The target is the co-chaperone DjlA N-terminal domain-containing protein from Alphaproteobacteria.

Target sequence: MGDPQDNSQALFGPITAEKKSGFSMQELVTEFPDHPNDWSIPEAFLCLILSAAFADGRIAEQEQEEIRALSHRSRTLKNLDQNELAQVNRIVLKRRADRPDWLAEACEALPKDMHLAVFAHCLDIALADGVLVPSEAEFLEKLIGLLTITEEEAKLITKVISLKNRF

Starting nanobody, numbered sequentially along the chain: EVQLVESGGGLVQPGGSLRLSCAASGFTFEYFFMSWVRQAPGKGLEWIGRINHNGNPYYNPSLKSLVTISRDNSKNTLYLQMNSLRAEDTATYYCARRVSGYDALSYWGQGTTVTVSS

A model of the two together, with the target as the first chain:
């Protein structure tokens, strides 16, 4: 999922600021080994909204702009500076590529009171062009099955977001 | 703005105990992992451990038996309990916000100095 396939690796720009001085790569590697179930809330949140926009391994430019706009408005993401957001994006894309259970892991990591809101954001992102392609619909159905939301809630949110994106 | 303010450092005798605190503001504390790192005089940074948003810690294996990291999300405060302190524990101790499992720490405080000396 490197640089030649699509522009999702650079969705939030490169990592431009140097990390704090005094760190070595060895210190970074030994400090926090990656754990399959130890997602941060920003990581899980961004993972789900990015995944709602993927079609055939890509995120269309319009959907990328919607995700960037959300990163400035979301109470989950707006506390991250540009460098942190780029780092989260890189980690999320790597986990999606490398972990077979990445979707279930991300859903489990989100606090349950965020589940309906995240579904609404995912649907809004997927409908950015006014149409929902089959792969996005399939993802959203998987998401409903993994999140703690009711069928009635999902139908209400879908109706409202579909109407919003029609005009 | 993000602020992290460590406190609780000072002079302590060998064998003593000390609890450090880190007061956080300017961000939604409960959304983030938090970390403690230290730097002994003339040495590089040594991470002590991290604690996830649910309060589950993960420690540097060489320090695991010596420290306890905890957090109180209702008070936006991170804690480090250190026991059986030795001269080699003399360092400046920093708390830090962590947004990702792989990357260096983005925001950290000014530090609090612990000196272990007779």
């Amino acid at each position: 999922m490197g640089d030649p396939q699509d522009n999702s690796q650079a969705l939030f720009g490169p990592i431009t600021a140097e990390k704090k001085s005094g760190f070595s790569m060895q210190e970074l590697v030994t400090e926090f080994p990656d754990h399959p179930n130890d997602w941060s809330i920003p990581e899980a949140f961004l993972c789900l909204i990015l995944s709602a926009a993927f079609a055939d391994g890509r995120i269309a430019e319009q959907e990328q702009e919607e995700i960037r706009a959300l990163s400035h408005r979301s109470r989950t993401l707006k506390n991250l500076d540009q460098n942190e957001l780029a780092q989260v994006n890189r980690i999320v894309l790597k986990r999606r590529a490398d972990r077979p259970d990445w979707l279930a892991e991300a859903c489990e990591a989100l606090p349950k009171d965020m589940h309906l809101a995240v579904f609404a954001h995912c649907l809004d992102i997927a409908l950015a062009d006014g149409v929902l392609v089959p792969s996005e619909a399939e993802f959203l159905e998987k998401l409903i099955g993994l999140l703690t939301i009711t069928e009635e809630e999902a139908k209400l949110i879908t109706k409202v977001i579909s109407l919003k994106n029609r005009f | 703005e993000v602020q992290l303010v460590e406190s609780g450092g000072g002079l302590v005798q060998p064998g003593g105990s000390l609890r450090l605190s880190c007061a956080a503001s300017g961000f939604t504390f409960e959304y983030f992992f938090m970390s403690w790192v230290r730097q002994a005089p003339g040495k590089g940074l040594e991470w002590i451990g991290r604690i996830n948003h649910n309060g589950n810690p993960y420690y540097n294996p060489s320090l695991k038996s010596l420290v306890t990291i905890s957090r109180d999300n209702s008070k936006n405060t991170l804690y480090l309990q250190m026991n059986s302190l030795r001269a080699e524990d003399t360092a400046t101790y920093y708390c830090a916000r962590r947004v990702s499992g792989y990357d260096a720490l983005s925001y950290w405080g000014q530090g609090t100095t612990v000196t272990v000396s007779s």

All structures and binding outcomes here are computed predictions, not laboratory measurements.

Our first design changes the binder's Y to M at position 31, F to K at 33 and S to W at 106. Y31 touches target I41, T76 and M114, F33 lies against target D38, W39 and S40, and S106 hydrogen-bonds to target E84. Would you estimate that this strengthens, weakens or preserves binding?

Result: Weakens, by this estimate. K33 forms salt bridges with target D38 and E43 but sits near the target's positive R95, and W106 loses the E84 bond. Either cost could matter. The starting sequence remains our template, the best design so far.

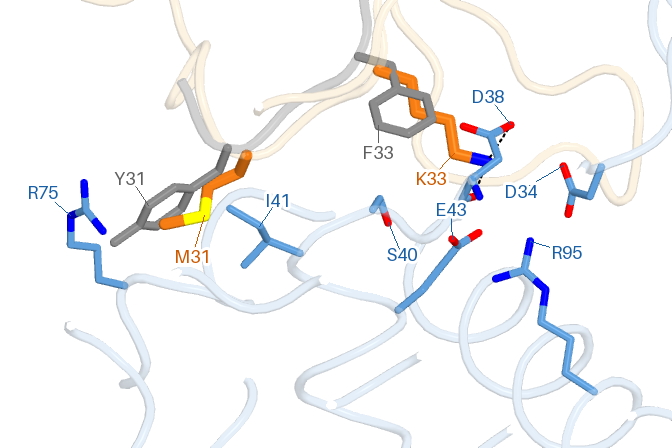
F to K at 33 and Y to M at 31 near target D38, I41 and R95, with old side chains gray, new ones orange and target residues blue. Only one of the repeated predictions is pictured each time, with dashes for its possible hydrogen bonds; the description keeps to bonds found in a majority of the models.

Binder E30 grazes target I41, and A104 grazes target L28 and Q87. Does E to L at 30, with A to Q at 104 and F to Y at 33, improve binding, or is it a liability?

Result: Neither; it's predicted to be neutral, so the template stays. Y33 adds hydrogen bonds to the target backbone at D38 and S40, while L30 and Q104 settle against target I41 and Q87. But the binder shifts and loses contacts with target N79 and M114, perhaps cancelling the gains.

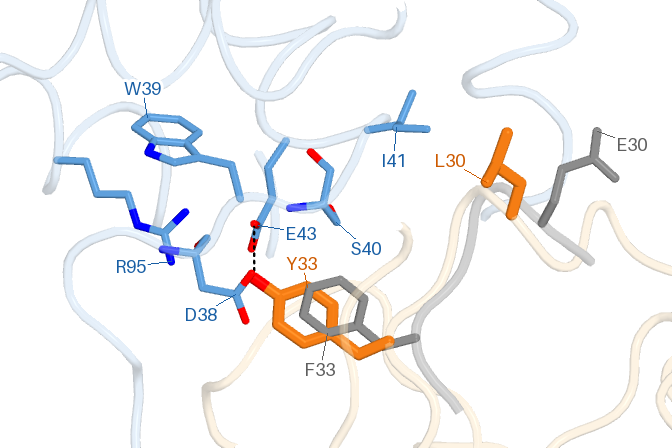
F to Y at 33 and E to L at 30, beside target D38, S40 and I41.

Now take T to S at 28, S to M at 100 and S to N at 106. The old residues hydrogen-bond to target N79, E43 and E84 respectively, T28 through its backbone. Is this variant a stronger binder?

Result: No, it's predicted to be far weaker. No reliable bound structure emerges, so blaming the loss of the serines' bonds is only an inference.

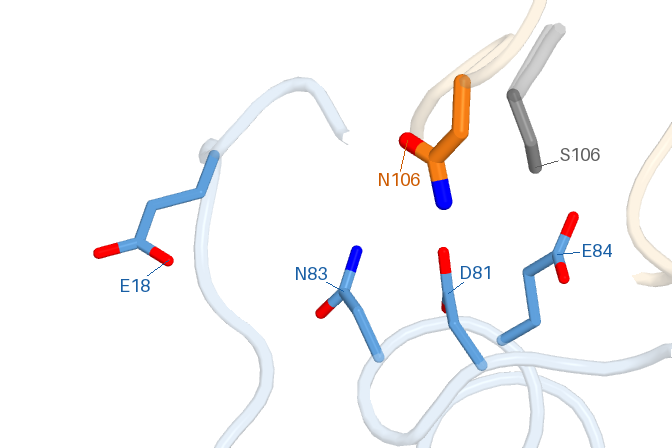
S to N at 106, near target D81 and E84.

Binder F32 touches target L80, R97 bonds to the target's N79 backbone and pairs with its E84, and A104 makes little contact. What is your estimate for F to L at 32, R to T at 97 and A to P at 104?

Result: Binding weakens greatly, by this estimate, and the binder's placement is uncertain. Threonine cannot replace the salt bridge, and proline may distort the CDR3 loop.

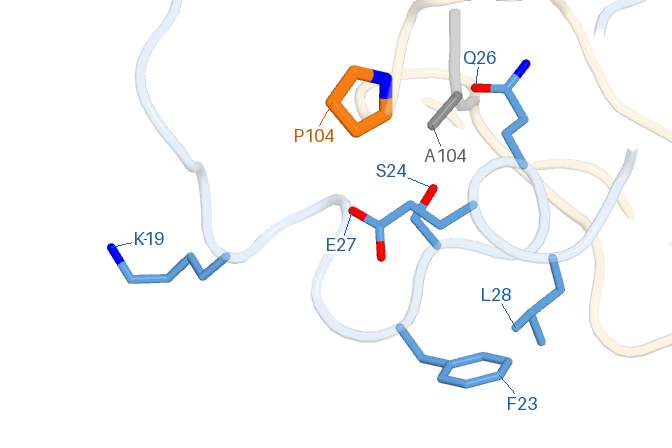
A to P at 104, near target F23 and L28.

Binder H53 rests on target I41, D103 on target Q87, and S106 on target E84. Does combining H to N at 53, D to G at 103 and S to D at 106 help, or is it a liability?

Result: It's a large predicted liability, with no dependable complex to inspect. Aspartate may repel E84, and glycine may loosen the loop.

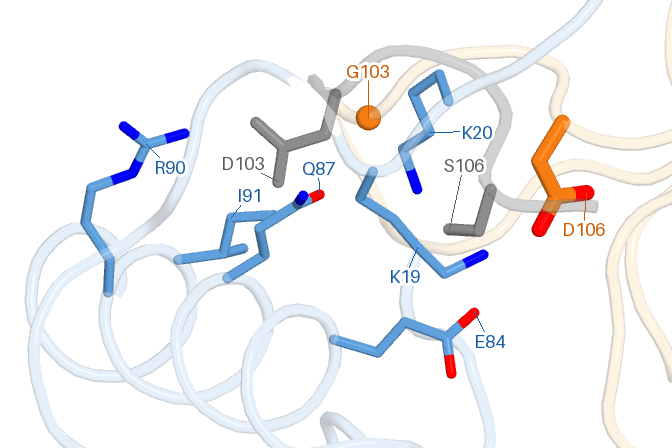
S to D at 106 and D to G at 103, near target E84 and Q87.

Consider S to I at 100, L to R at 105 and Y to M at 107. S100 bonds to target E43, L105 brushes target E31, and Y107 hydrogen-bonds to target D81. Is this a stronger binder?

Result: No, it's computed to be much weaker. Its contacts cannot be assigned with confidence, but removing two hydroxyls that bond to acidic residues is a plausible cause.

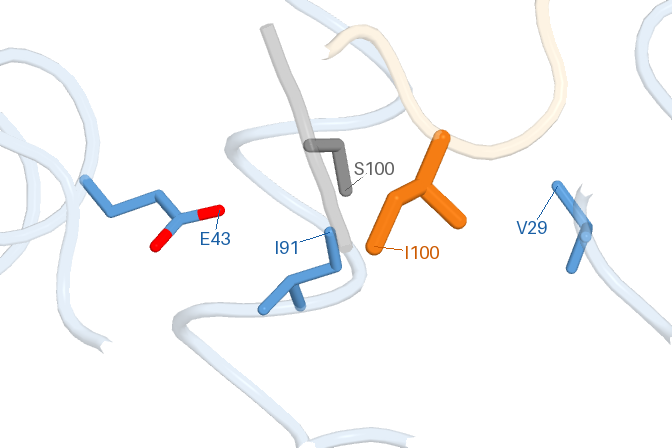
S to I at 100, near target E43 and I91.

Suppose those same hydroxyls give way to charges, S to D at 100 and Y to R at 107, while Y to P at 31 removes the ring on target I41. Is binding strengthened, weakened or preserved?

Result: Greatly weakened, by this estimate, with no trustworthy placement. D100 would probably face the like charge of target E43, and proline could disturb CDR1.

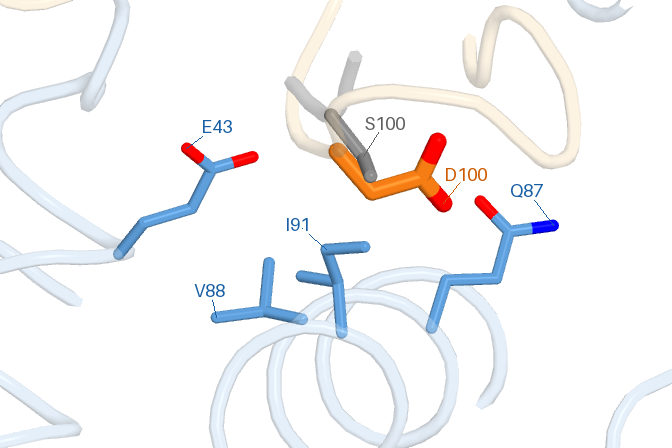
S to D at 100, near target E43 and V88.

Binder G101 only skims target F32 and E43, while T28 and S100 bond to target N79 and E43. Are T to N at 28, S to V at 100 and G to I at 101 an improvement or a liability?

Result: A severe liability, as modelled, and the bound arrangement is unclear. Two adjacent branched side chains may crowd the loop, and valine offers E43 no hydroxyl.

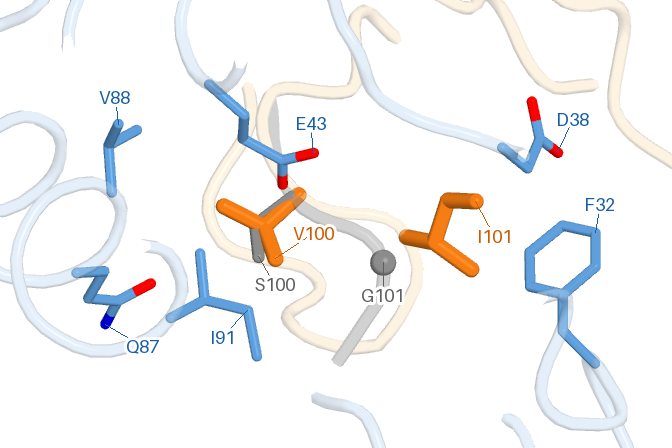
S to V at 100 and G to I at 101, near target F32, D38 and E43.

Binder R50 and R98 form salt bridges with target D38 and E31, and F33 covers target D38 through S40. Does F to S at 33, with R to F at 50 and R to S at 98, make a stronger binder?

Result: No, a weaker one is predicted. The binder shifts, F50 meets target P36, and neither serine holds a steady contact. Lost packing and charge pairing probably outweigh that gain.

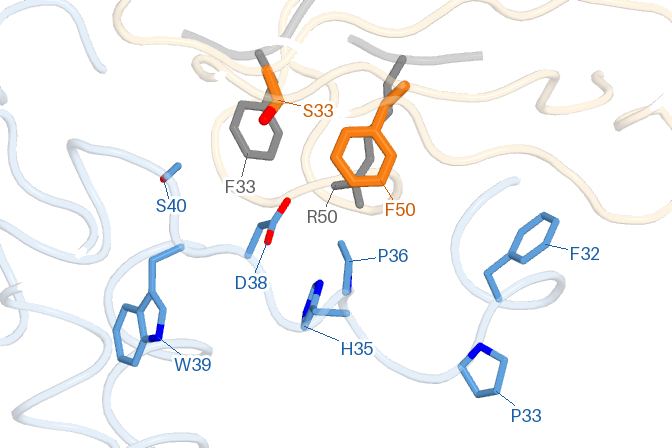
R to F at 50 and F to S at 33, near target P36, D38 and W39.

Next come F to I at 27, Y to F at 58 and S to M at 100, whose old side chains contact target N79, H35 and E43 respectively. Do you expect binding to strengthen, weaken or hold?

Result: It weakens, by this estimate. No convincing complex is available to explain why, though methionine cannot reproduce serine's bond to E43.

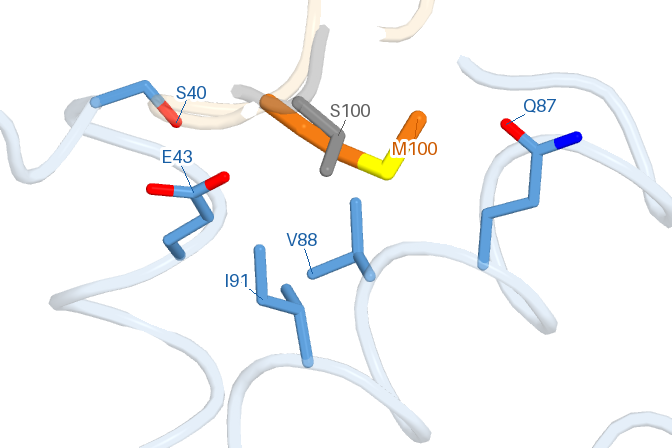
S to M at 100, near target S40, E43 and I91.

Binder F27 leans on target N79, Y31 on target I41, T76 and M114, and N52 hydrogen-bonds to target D38. Do F to V at 27, Y to H at 31 and N to D at 52 improve binding or harm it?

Result: They're a predicted liability. V27 hardly reaches N79, H31 loses T76, and D52 has no stable contact, plausibly because aspartate cannot donate asparagine's hydrogen bond to D38.

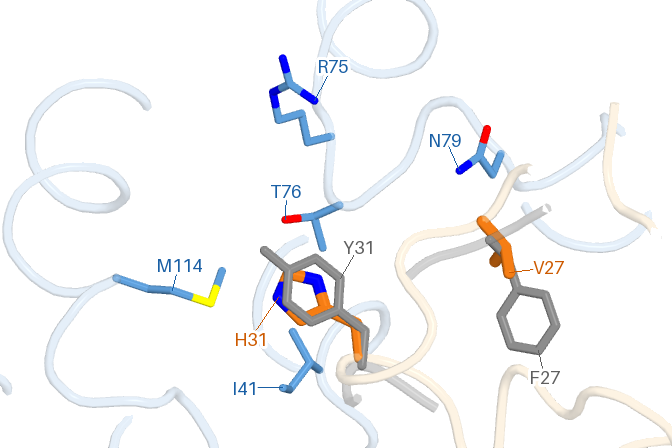
Y to H at 31 and F to V at 27, near target I41, T76 and N79.

Take Y to F at 31, Y to K at 58 and V to L at 99. Y31 occupies the target's I41 patch and Y58 touches its H35, while V99 contacts target L80, E84 and V88 and bonds through its backbone to target S40. Is this variant stronger?

Result: Yes, it's predicted to be stronger, and all three substitutions enter the template. F31 keeps I41 and T76, K58 still touches H35, and L99 retains valine's partners. Binder V37 also meets target L28. Leucine may fill its space better, but such similar contacts do not reveal which substitution helps.

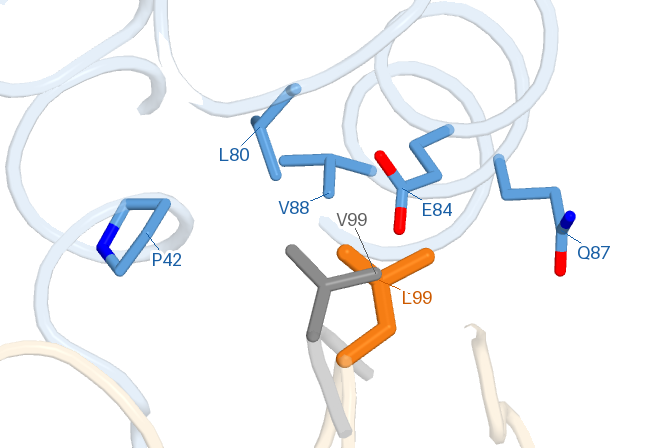
V to L at 99, among target L80, E84 and V88.

In this template, F31 touches target I41 and T76, D103 grazes target M25 and V29, and S106 grazes target K20 and E84. How would you estimate the effect of F to Y at 31, D to S at 103 and S to D at 106?

Result: Binding weakens sharply, by this estimate. Y31 keeps both partners and S103 bonds to target Q87, but D106 sits near the negative E84. The binder shifts and T28 loses its bonds to target N79. Charge repulsion is a likely contributor.

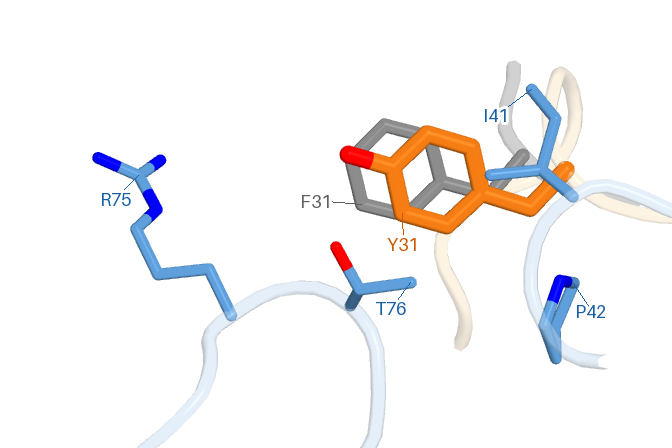
F to Y at 31, beside target I41 and T76.

Binder K58 touches target H35, R97 holds target N79 and E84, and S100 bonds to target E43. Is K to T at 58, with R to N at 97 and S to H at 100, an improvement or a liability?

Result: A major predicted liability, leaving no credible binding geometry. Losing arginine's salt bridge and enlarging position 100 could both contribute.

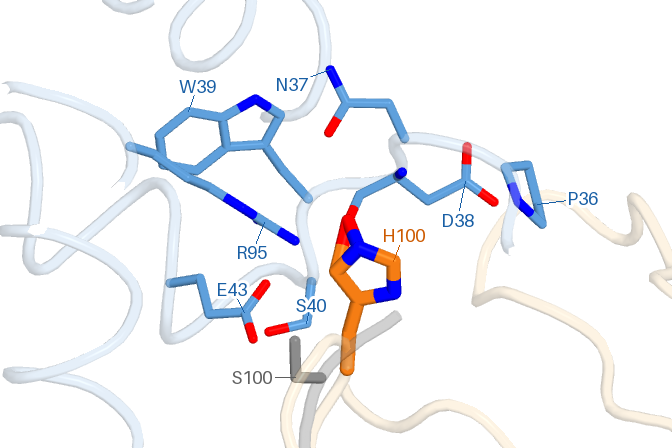
S to H at 100, near target D38, E43 and R95.

Now try F to Y at 27, F to W at 31 and S to F at 100. F27 contacts target N79, F31 target I41 and T76, and S100 target E43. Is the bulkier variant a stronger binder?

Result: No, it's modelled as far weaker. W31 adds target R75 and M114, but Y27 scarcely reaches N79. F100 touches target V88 and bonds to E43 only through its backbone. Binder L45 and W108 lose contacts with target E27 and L28, suggesting that the bulk disturbs the wider fit.

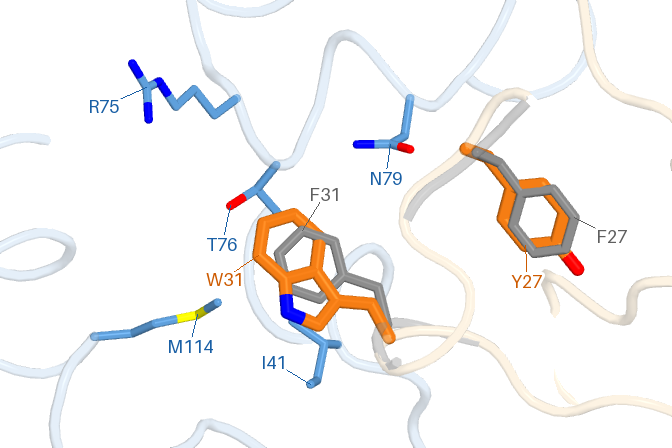
F to W at 31 and F to Y at 27, near target I41, R75 and N79.

Binder F33 covers target D38 through S40, K58 touches target H35, and R98 now only brushes target F32. Would F to I at 33, K to Y at 58 and R to Q at 98 strengthen, weaken or preserve binding?

Result: Strengthen it greatly, by this estimate, and this becomes the template. I33 keeps the same partners, and Q98 just grazes target S40. The restored Y58 lies against target F32, D34, H35 and P36 and bonds to the H35 backbone. Binder F31 gains a backbone-to-backbone bond with target I41. Smaller residues at 33 and 98 may allow closer seating, though no substitution is tested alone.

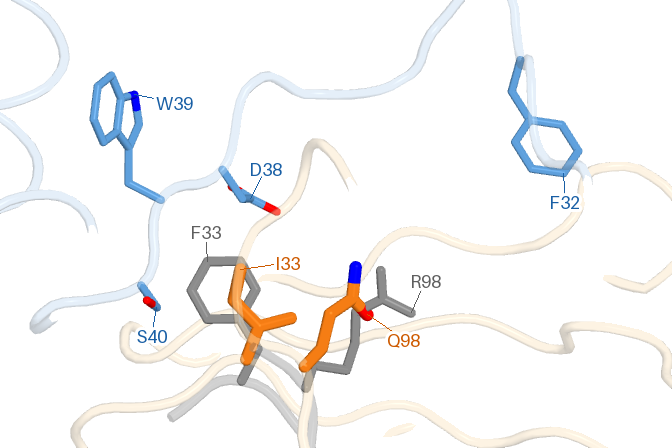
F to I at 33 and R to Q at 98, near target F32, D38, W39 and S40.

That design is the best overall, with far better predicted binding than the start. It carries Y to F at 31, F to I at 33, R to Q at 98 and V to L at 99.

Final sequence: EVQLVESGGGLVQPGGSLRLSCAASGFTFEFFIMSWVRQAPGKGLEWIGRINHNGNPYYNPSLKSLVTISRDNSKNTLYLQMNSLRAEDTATYYCARQLSGYDALSYWGQGTTVTVSS

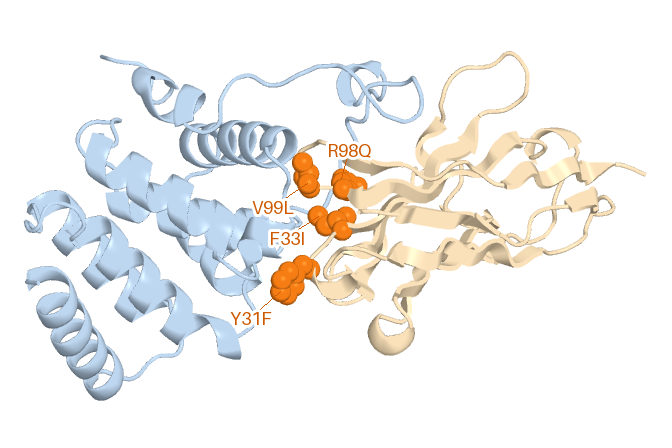
The final complex, with the target pale blue, the binder pale orange and side chains that differ from the start as orange spheres.

So what does this target want? Since substitutions always come in groups, each preference is an inference. The predictions favor hydrophobic binder residues at three sites: F31 against target I41, P42, T76 and M114, I33 over target D38 through S40, and L99 beside target V88. They also favor tyrosine at 58 along the target loop around H35, and accept a neutral glutamine at 98.

Around that packing, they favor hydrogen-bond donors and positive charges facing the target's acids: binder R50 and N52 for D38, R97 and S106 for E84, Y107 for D81, and S100 for E43. A small, uncharged hydroxyl seems especially suited to position 100, where it also bonds to target R95 in the final complex. Every design replacing it has weaker predicted binding, as does every design replacing R97 or S106.

The predictions disfavor acidic binder residues at 52, 100 or 106, bulky or hydrophobic ones at 100, lysine or serine at 33, and proline at 31 or 104. They also caution against gaining a local contact at the expense of the wider fit.